Side-chain changes in a nanobody designed against prolectin

The target was C-type lectin domain family 17, member A (prolectin) from Percomorphaceae, possibly a single domain of the protein.

Target sequence: METKWKDDNVTRAQWSIDQYCPKDNNRRTCKACQSGWLNSTSICYAVNNAERSYHKTWEEARENCTGKNSDLAVIVNEAQKKFTTDNSWSSSGISGYWIGLKVEDGRWKWVDGTNLTNDSWIEPPVNGRCATSLQSQGWRSVNCADKNAWICGKKALSV

Starting nanobody, numbered sequentially along the chain: QVQLVESGGALVQPGGSLRLSCAASGFTLSDALLRWYRQAPGKEREWVAGMFTFTGGTSYEDSVKGRFTISRDDARNTVYLQMNSLKPEDTAVYYCNVLDNDQYWGQGTQVTVSS

The predicted pose of the binder on its target:
């Protein structure tokens, strides 16, 4: 039982290594984020700059991120905010990118369960509202049922 | 080895046009953010334009919007910046940047807009 448990963990670890450190001619080139994800400040971000027909509500966007072993982006400092906002480009049909911030119980709360610490970054909380990021505008409070592009985030590997 | 090489920088008169090129080698331009930055003497490097390769979505800094166009040629593995209606304040070294897991910079190409 213990050996099988350890073997299962080794198999899962090897799968993760193959996703991040693919072999090429008996050499490994390790990357901190999987292909298509952007690395900044030890966080991997997928900026899903989707066409309007593929836009999602906040909950649908969150489900998309969790299906990729991530969540909607959690942003806790100025460097993370600058990176994600600067790359939340206003392409045709995109008026915002969901981030992992939603009003719960009258407070802005991140998907990881923590509260928003800098109240100046967004309007006061209103029930039914979620946050979007957009270059040059920063964060906005919008209806969680609106359809938008979105940003997933997860910790980068140490490589 | 990943390498980005810019070219096309020149001296032009106000109102003129230039096309900058950024040739990539050591990888294919896909699933990345393609960006152009510029740095005027004594100033911080600033973002100018960007493109998501997957969707082709583009965006521009306000002062260049309508004048500059970012594009790419997949067959040549090259990113372009078409610059029209150039102004003296566009004078800078222009840098190509590619961001995915890692960030790669070119060496820069000088654009000077002067009478």
């Amino acid at each position: 039982m213990e050996t099988k448990w350890k073997d299962d963990n080794v198999t899962r670890a090897q799968w993760s290594i193959d996703q991040y450190c693919p072999k090429d001619n008996n050499r490994r080139t390790c990357k901190a984020c999987q292909s298509g994800w952007l690395n900044s400040t030890s966080i991997c971000y997928a900026v899903n700059n989707a066409e309007r027909s593929y836009h999602k509500t906040w909950e649908e966007a969150r489900e998309n991120c969790t299906g990729k072993n991530s969540d909607l982006a959690v942003i806790v400092n100025e460097a993370q905010k600058k990176f994600t906002t600067d790359n939340s480009w206003s392409s045709s049909g995109i008026s915002g990118y969901w981030i992992g911030l939603k009003v719960e119980d009258g407070r802005w709360k991140w998907v990881d369960g923590t509260n928003l610490t800098n109240d100046s970054w967004i309007e006061p909380p209103v029930n039914g509202r979620c946050a979007t990021s957009l270059q040059s505008q920063g964060w906005r409070s919008v209806n969680c049922a609106d359809k938008n592009a979105w940003i997933c985030g997860k910790k980068a590997l140490s490589v | 080895q990943v390498q980005l090489v810019e070219s096309g920088g020149a001296l032009v008169q106000p109102g003129g046009s230039l096309r900058l090129s950024c040739a990539a080698s050591g990888f294919t331009l896909s699933d990345a953010l393609l960006r152009w930055y510029r740095q005027a003497p004594g100033k911080e490097r600033e973002w100018v334009a960007g493109m998501f390769t997957f969707t082709g979505g583009t965006s521009y800094e306000d002062s260049v919007k309508g004048r500059f166009t970012i594009s790419r040629d997949d067959a040549r593995n090259t990113v372009y910046l078409q610059m029209n209606s150039l102004k003296p304040e566009d004078t800078a070294v222009y840098y190509c940047n590619v961001l995915d897991n890692d960030q790669y910079w070119g060496q820069g190409t000088q654009v000077t807009v002067s009478s």

All structures and binding effects described here were computed, and none was measured.

(1) Arginine in place of the nanobody's Gly50 seemed, by prediction, to hurt binding greatly. In the parent, here the starting design, this CDR2 glycine had only grazed the target's Trp89. The candidate could not be placed reliably on the target, so its contacts were unknown. A long, charged side chain probably found no room beside the tryptophan ring. The change was dropped.

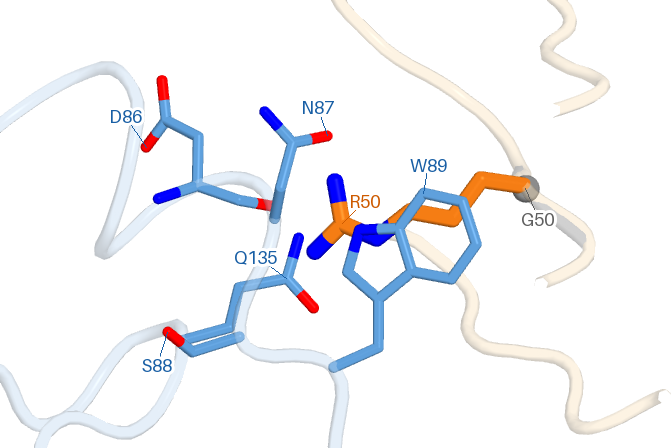
Arginine in place of Gly50, laid onto the parent's pose near target Asn87, Trp89 and Gln135, with the old side chain gray, the new one orange and target residues blue. Here and below, any dashes link polar atoms that lie close in one sampled model; the text follows the consensus of the predictions, so the two can differ.

(2) For glutamate in place of both Ser59 (CDR2) and Asp100 (CDR3), the computed verdict was strongly unfavorable. Ser59 had rested against target Trp89, and Asp100 had formed a backbone-to-backbone hydrogen bond with target Asn39. No dependable binding arrangement emerged. Both changes lengthened a side chain at the interface, but their effects could not be separated, and neither was kept.

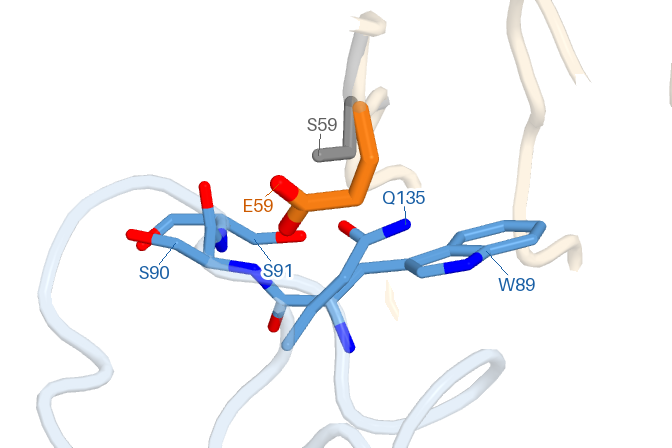
Glutamate in place of Ser59, overlaid on the parent's pose beside target Trp89, Ser90, Ser91 and Gln135.

(3) The candidate with valine in place of Leu33 and tryptophan in place of Gly50 was predicted to be a far worse binder than the parent. Leu33, in CDR1, had packed against target Leu38, Asn87 and Trp89. With no trustworthy model of the complex, the cause could only be inferred: valine has less reach, and tryptophan, like arginine before it, may have crowded Trp89. The parent was retained.

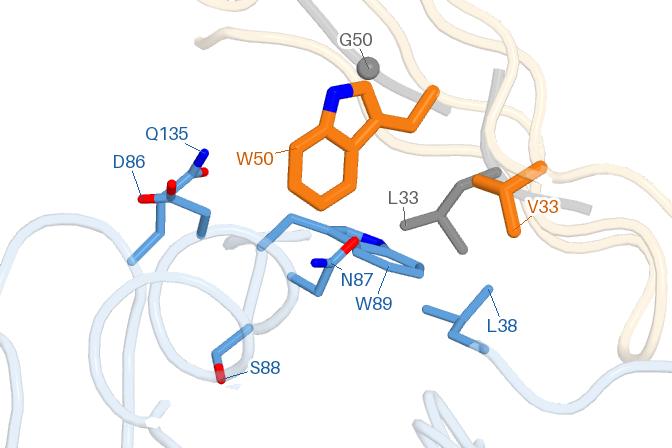
Valine in place of Leu33 and tryptophan in place of Gly50, with target Leu38, Asn87, Trp89 and Gln135.

(4) The sequence containing valine in place of Thr55 and tyrosine in place of Ser59 was modelled to bind much more loosely. Thr55, in CDR2, had lain against target Asn49 and hydrogen-bonded to it. Valine has a similar shape but lacks the hydroxyl, while tyrosine put a large ring where serine had met target Trp89. Either could have mattered. The candidate's position on the target was uncertain, and it was discarded.

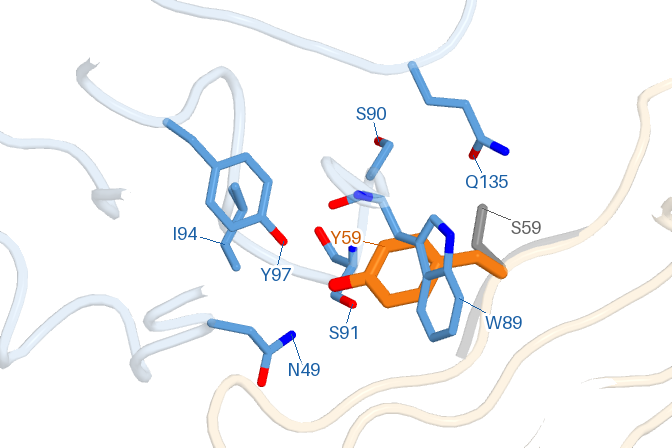
Tyrosine in place of Ser59, superposed on the parent's pose among target Asn49, Trp89, Ser91 and Tyr97.

(5) Lysine in place of Gly57, together with proline in place of Asp100, appeared highly damaging to predicted binding. Gly57, in CDR2, had brushed target Asn49, Trp89 and Ser91, where lysine added bulk and charge. Proline restricts the backbone and has no amide hydrogen, so it may have disturbed the main-chain bond to target Asn39. No reliable complex was available to test either idea, and both changes were dropped.

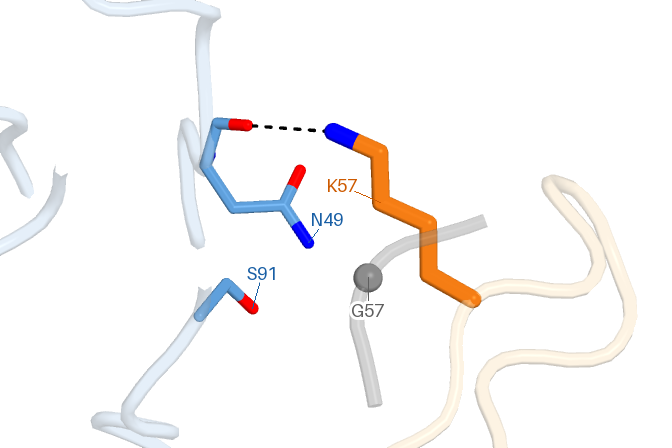
Lysine in place of Gly57, with target Asn49 and Ser91.

(6) With phenylalanine in place of Leu33 and methionine in place of Leu99, the predicted verdict was very unfavorable. Leu33 had fitted against target Leu38, Asn87 and Trp89, and Leu99, in CDR3, against Phe83 on a target helix. The candidate had no well-defined binding position. Both replacements were hydrophobic, suggesting that shape also mattered at one or both sites. The leucines stayed.

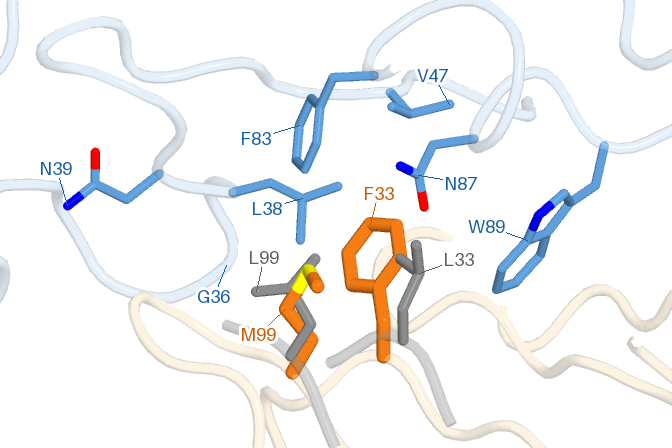
Phenylalanine in place of Leu33 and methionine in place of Leu99, with target Leu38, Phe83, Asn87 and Trp89.

(7) Serine in place of Asp31 and isoleucine in place of Phe54 gave a better predicted binder than the parent. Asp31, in CDR1, had packed against target Gly36, whereas serine only skimmed Ser35 and Gly36. Neither residue at position 54, in CDR2, made steady contact. Elsewhere, the nanobody's Arg35 gained a hydrogen bond to target Asn87. That bond may have helped, but the local contacts did not explain the gain or identify the change responsible. This candidate became the parent.

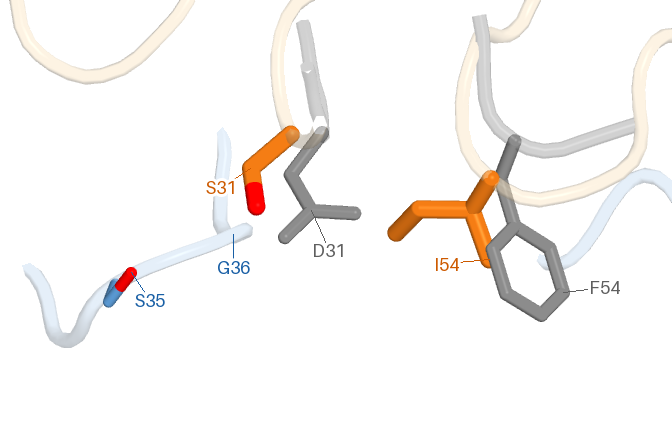
Serine in place of Asp31 and isoleucine in place of Phe54, with target Ser35 and Gly36.

(8) The sequence carrying tyrosine in place of Phe52 and valine in place of Ser59 was expected to bind far more weakly. Phe52, in CDR2, had packed against target Val47, Asn49 and Trp89. In this parent, Ser59 both touched Trp89 and hydrogen-bonded to the backbone of target Ser90, a bond that a valine side chain cannot make. The complex could not be modelled with confidence, leaving each change's share unresolved. The pair was not adopted.

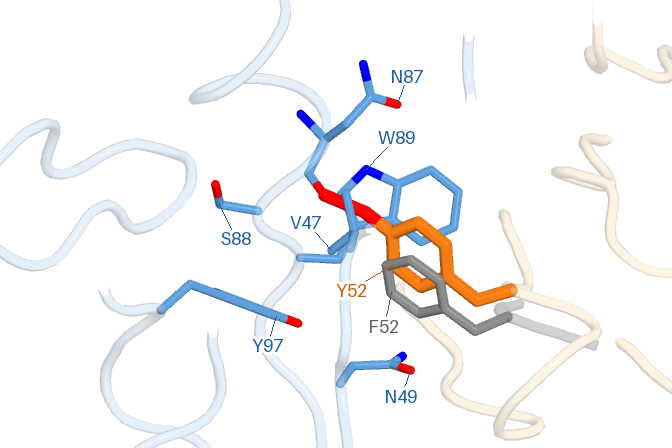
Tyrosine in place of Phe52, with target Val47, Asn49, Asn87, Trp89 and Tyr97.

(9) Glycine in place of Asp100 seemed to help predicted binding greatly. The backbone bond to target Asn39 persisted, and the neighboring nanobody residue, Asn101, gained a backbone hydrogen bond to Asn39 that the parent lacked. Removing the charged side chain and freeing the backbone may have let CDR3 settle against this target strand. That reading also fitted the poor results with glutamate and proline, although both had accompanied other changes. The glycine was carried forward.

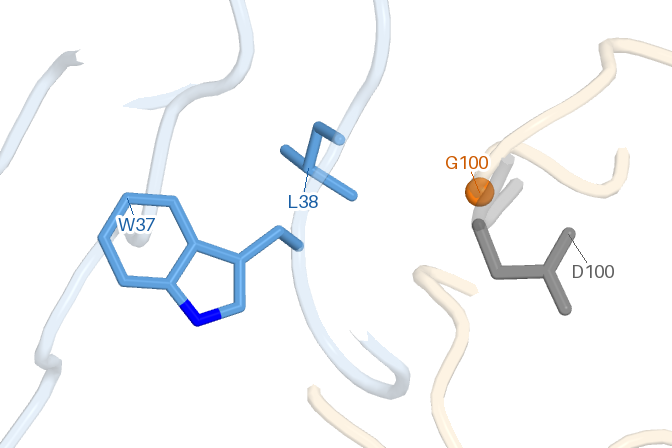
Glycine in place of Asp100, with target Trp37 and Leu38.

(10) For methionine in place of both Gly50 and Thr55, the modelled verdict was heavily unfavorable. Gly50 had again lain just within reach of target Trp89, and Thr55 had hydrogen-bonded to target Asn49. No credible arrangement was found for the candidate. Crowding at position 50 and loss of the hydroxyl at position 55 were both plausible causes, consistent with earlier candidates. The parent was unchanged.

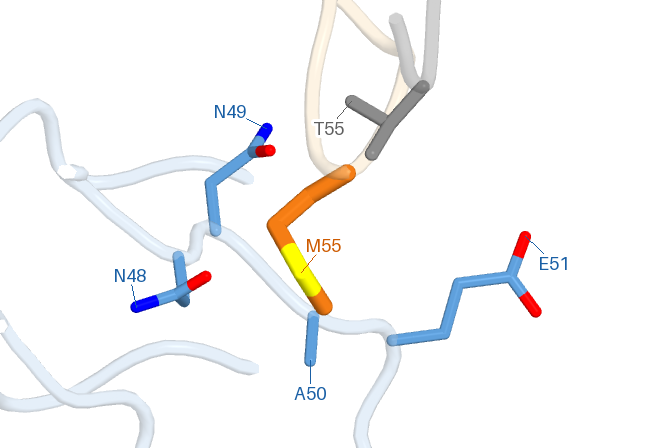
Methionine in place of Thr55, laid onto the parent's pose near target Asn48, Asn49, Ala50 and Glu51.

(11) The candidate with tyrosine in place of Phe52 and proline in place of Thr53 was a better binder than the parent, as computed. Tyrosine preserved the packing on target Val47, Asn49 and Trp89, and added hydrogen bonds to target Tyr97 and the backbone of Asn87 and Trp89. Its hydroxyl thus appeared to suit the polar groups around the ring. Proline packed against target Gly36, whereas threonine had made no steady contact, and it may also have stiffened CDR2.

The nanobody lost a backbone hydrogen bond from Thr58 to target Ser91, and the packing of Leu99 on target Leu38. Neither change could be credited alone, though the result cast suspicion on the valine in candidate 8. Both entered the parent.

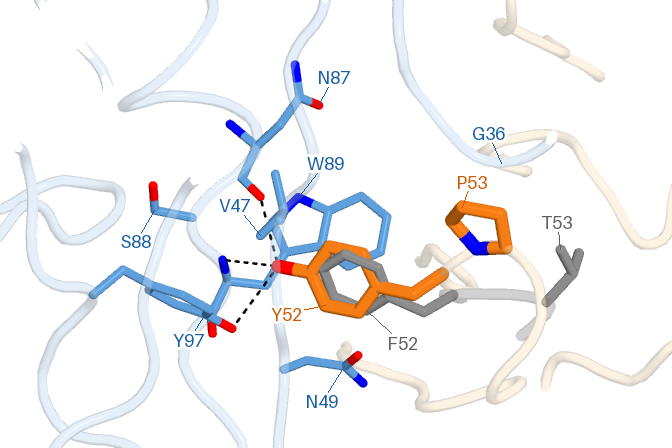
Tyrosine in place of Phe52 and proline in place of Thr53, with target Gly36, Val47, Asn49, Asn87, Trp89 and Tyr97.

(12) The sequence containing valine in place of Leu33 and isoleucine in place of Leu34 was predicted to bind much less tightly. Valine still met target Leu38 and Trp89 but no longer reached Asn87. Position 34, also in CDR1, only grazed Trp89 with either residue. The nanobody's Leu99 regained contact with target Leu38, while Ile54 lost the contact it had by then formed with target Gly36. Poorer filling at position 33 was a possible cause, though it was not isolated. Neither change was kept.

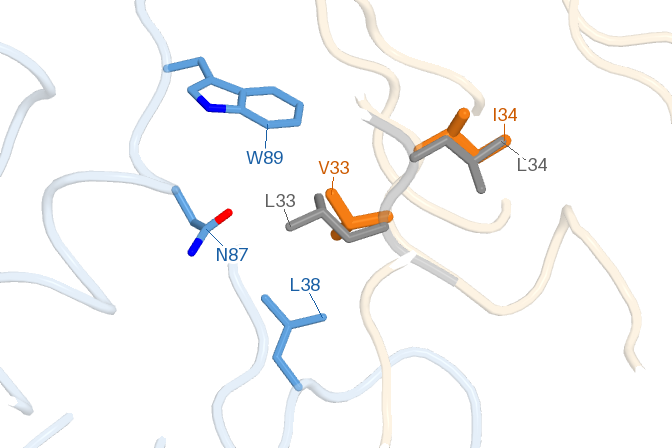
Valine in place of Leu33 and isoleucine in place of Leu34, with target Leu38, Asn87 and Trp89.

(13) Leucine in place of Tyr52, with serine in place of Pro53, appeared to hurt computed binding severely. Leucine still packed against target Val47, Asn49 and Trp89 but made none of tyrosine's hydrogen bonds, and serine lost proline's contact with target Gly36. In CDR1, Leu33 and Arg35 both let go of target Asn87, and Arg35 also left Trp89. The Tyr52 and Pro53 pair therefore seemed to support the neighboring loop as well, and it was retained.

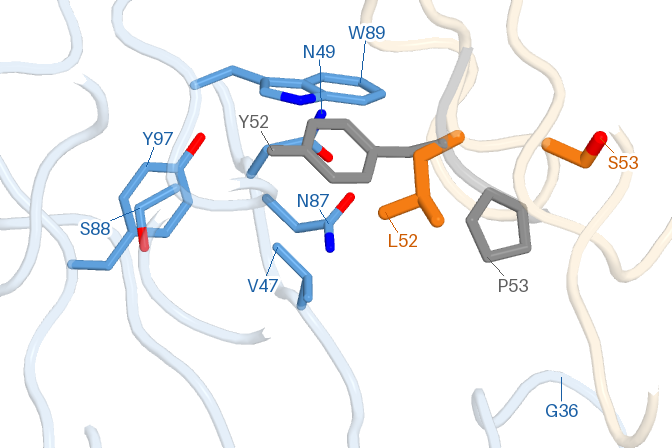
Leucine in place of Tyr52 and serine in place of Pro53, with target Gly36, Val47, Asn49, Asn87, Trp89 and Tyr97.

(14) With tryptophan in place of Gly50 and serine in place of Tyr52, the predicted verdict was sharply unfavorable. The candidate could not be positioned with any certainty. Serine offered a hydroxyl, but was probably too short to reach tyrosine's hydrogen-bond partners or cover target Val47, Asn49 and Trp89. Tryptophan again brought bulk to a site where glycine already grazed Trp89. The candidate was set aside.

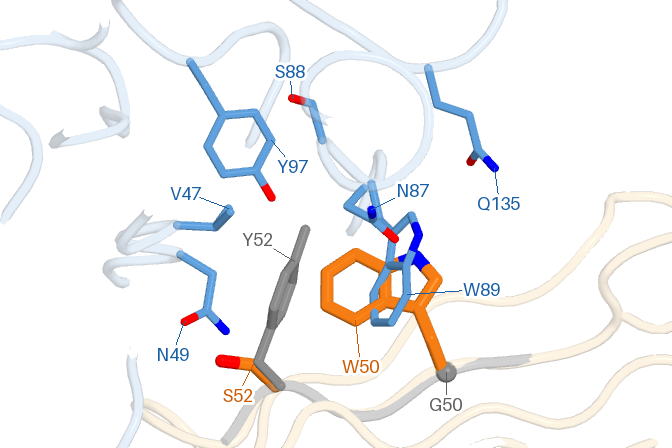
Serine in place of Tyr52 and tryptophan in place of Gly50, overlaid on the parent's pose with target Val47, Asn49, Trp89, Tyr97 and Gln135.

(15) The candidate with glutamate in place of Ser31 and leucine in place of Ile54 was predicted to be about as good a binder as the parent. Glutamate, like serine, made only glancing contact with target Ser35 and Gly36, and leucine packed on Gly36 as isoleucine had. These positions seemed tolerant, and the result argued against charge removal at position 31 as the explanation for candidate 7. The parent stood.

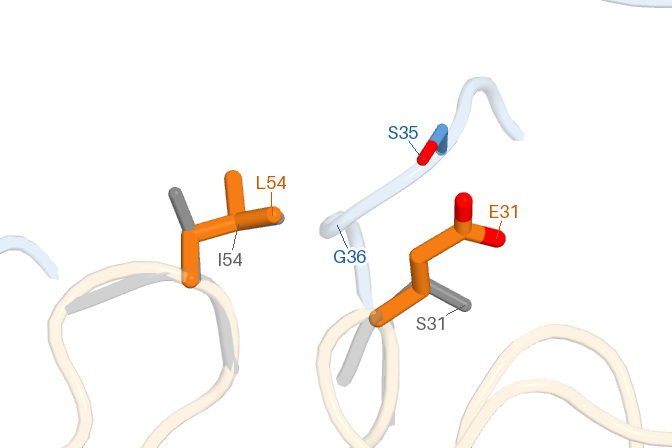
Glutamate in place of Ser31 and leucine in place of Ile54, with target Ser35 and Gly36.

(16) The sequence containing glycine in place of Ser31 bound with essentially unchanged tightness in the prediction. Serine's light touch on target Ser35 and Gly36 gave way to a main-chain hydrogen bond with Gly36. The new bond brought no clear benefit, perhaps because added loop flexibility offset it. Serine was kept.

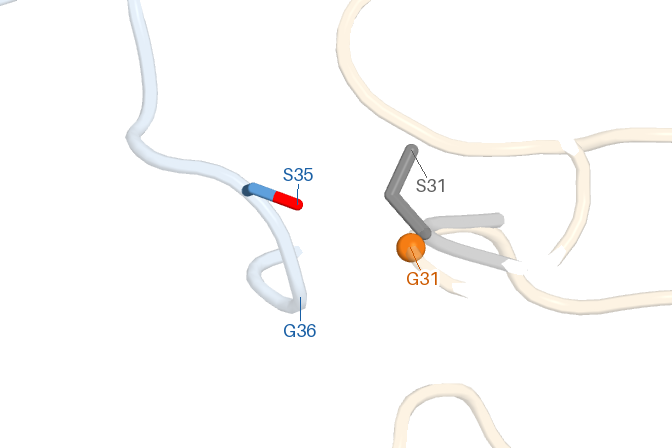
Glycine in place of Ser31, with target Ser35 and Gly36.

(17) Alanine in place of Gly50 and phenylalanine in place of Pro53 seemed very harmful to modelled binding. Alanine packed against target Trp89, which glycine had only brushed, while phenylalanine lost proline's contact with target Gly36. The nanobody's Tyr52 gained contact with target Leu38, but Leu33 and Arg35 lost Asn87, and Arg35 lost Trp89. The same CDR1 losses had appeared in candidate 13, hinting at the removal of proline, although even a methyl group at position 50 might have displaced Trp89. Neither change was adopted.

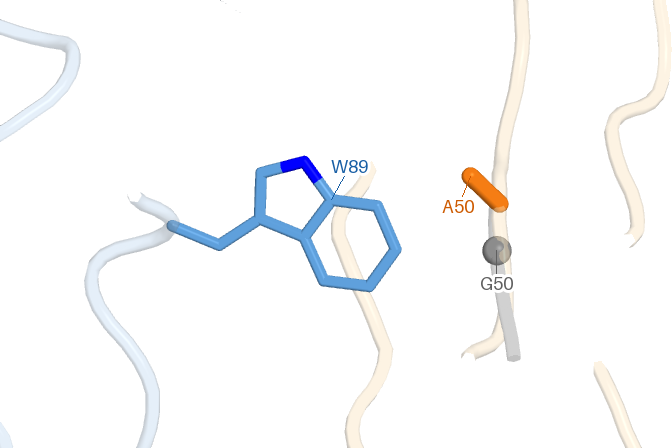
Alanine in place of Gly50, with target Trp89.

The best design overall was candidate 11, which carried Ser31, Tyr52, Pro53, Ile54 and Gly100. It was predicted to bind far better than the starting nanobody, and its interface was modelled with confidence.

Final sequence: QVQLVESGGALVQPGGSLRLSCAASGFTLSSALLRWYRQAPGKEREWVAGMYPITGGTSYEDSVKGRFTISRDDARNTVYLQMNSLKPEDTAVYYCNVLGNDQYWGQGTQVTVSS

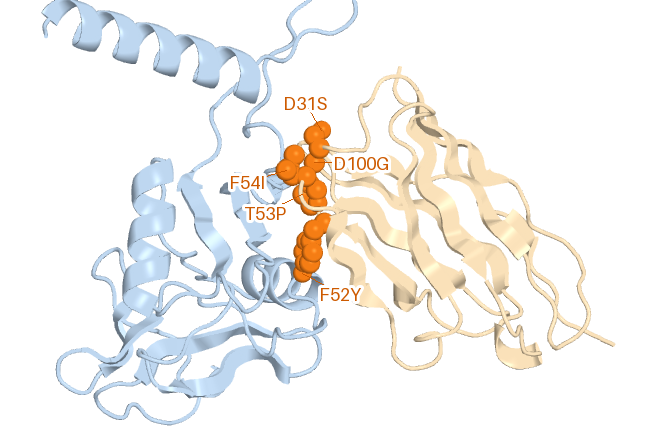
The whole final complex, with the target pale blue, the nanobody pale orange and side chains that differ from the start as orange spheres.

The predictions favored a binder that enclosed the target's Trp89 with Leu33, Arg35, the framework residue Trp47, Tyr52 and Ser59. Leucine's reach and shape appeared to suit position 33, and Arg35 supplied a hydrogen bond to target Asn87. Position 52 favored an aromatic ring with a hydroxyl, paired with proline at 53 against target Gly36. Small hydroxyl-bearing residues at 55 and 59 bonded to target Asn49 and the Ser90 backbone. In CDR3, the predictions favored leucine at 99 against target Phe83 and, most clearly, glycine at 100, whose backbone met target Asn39. Asn101, never varied, also bonded to Asn39 and to the backbone of target Ala32 and Cys33.

The predictions disfavored every candidate that added a side chain at position 50, or replaced Leu33, Thr55 or Ser59, or later the Tyr52 and Pro53 pair. Most of this evidence came from paired changes, and only arginine at 50 was shown to be harmful alone. Positions 31 and 54 allowed more latitude. Overall, the models favored close packing and well-placed hydrogen bonds around Trp89, without added bulk at position 50 or beside the target's Asn39 strand.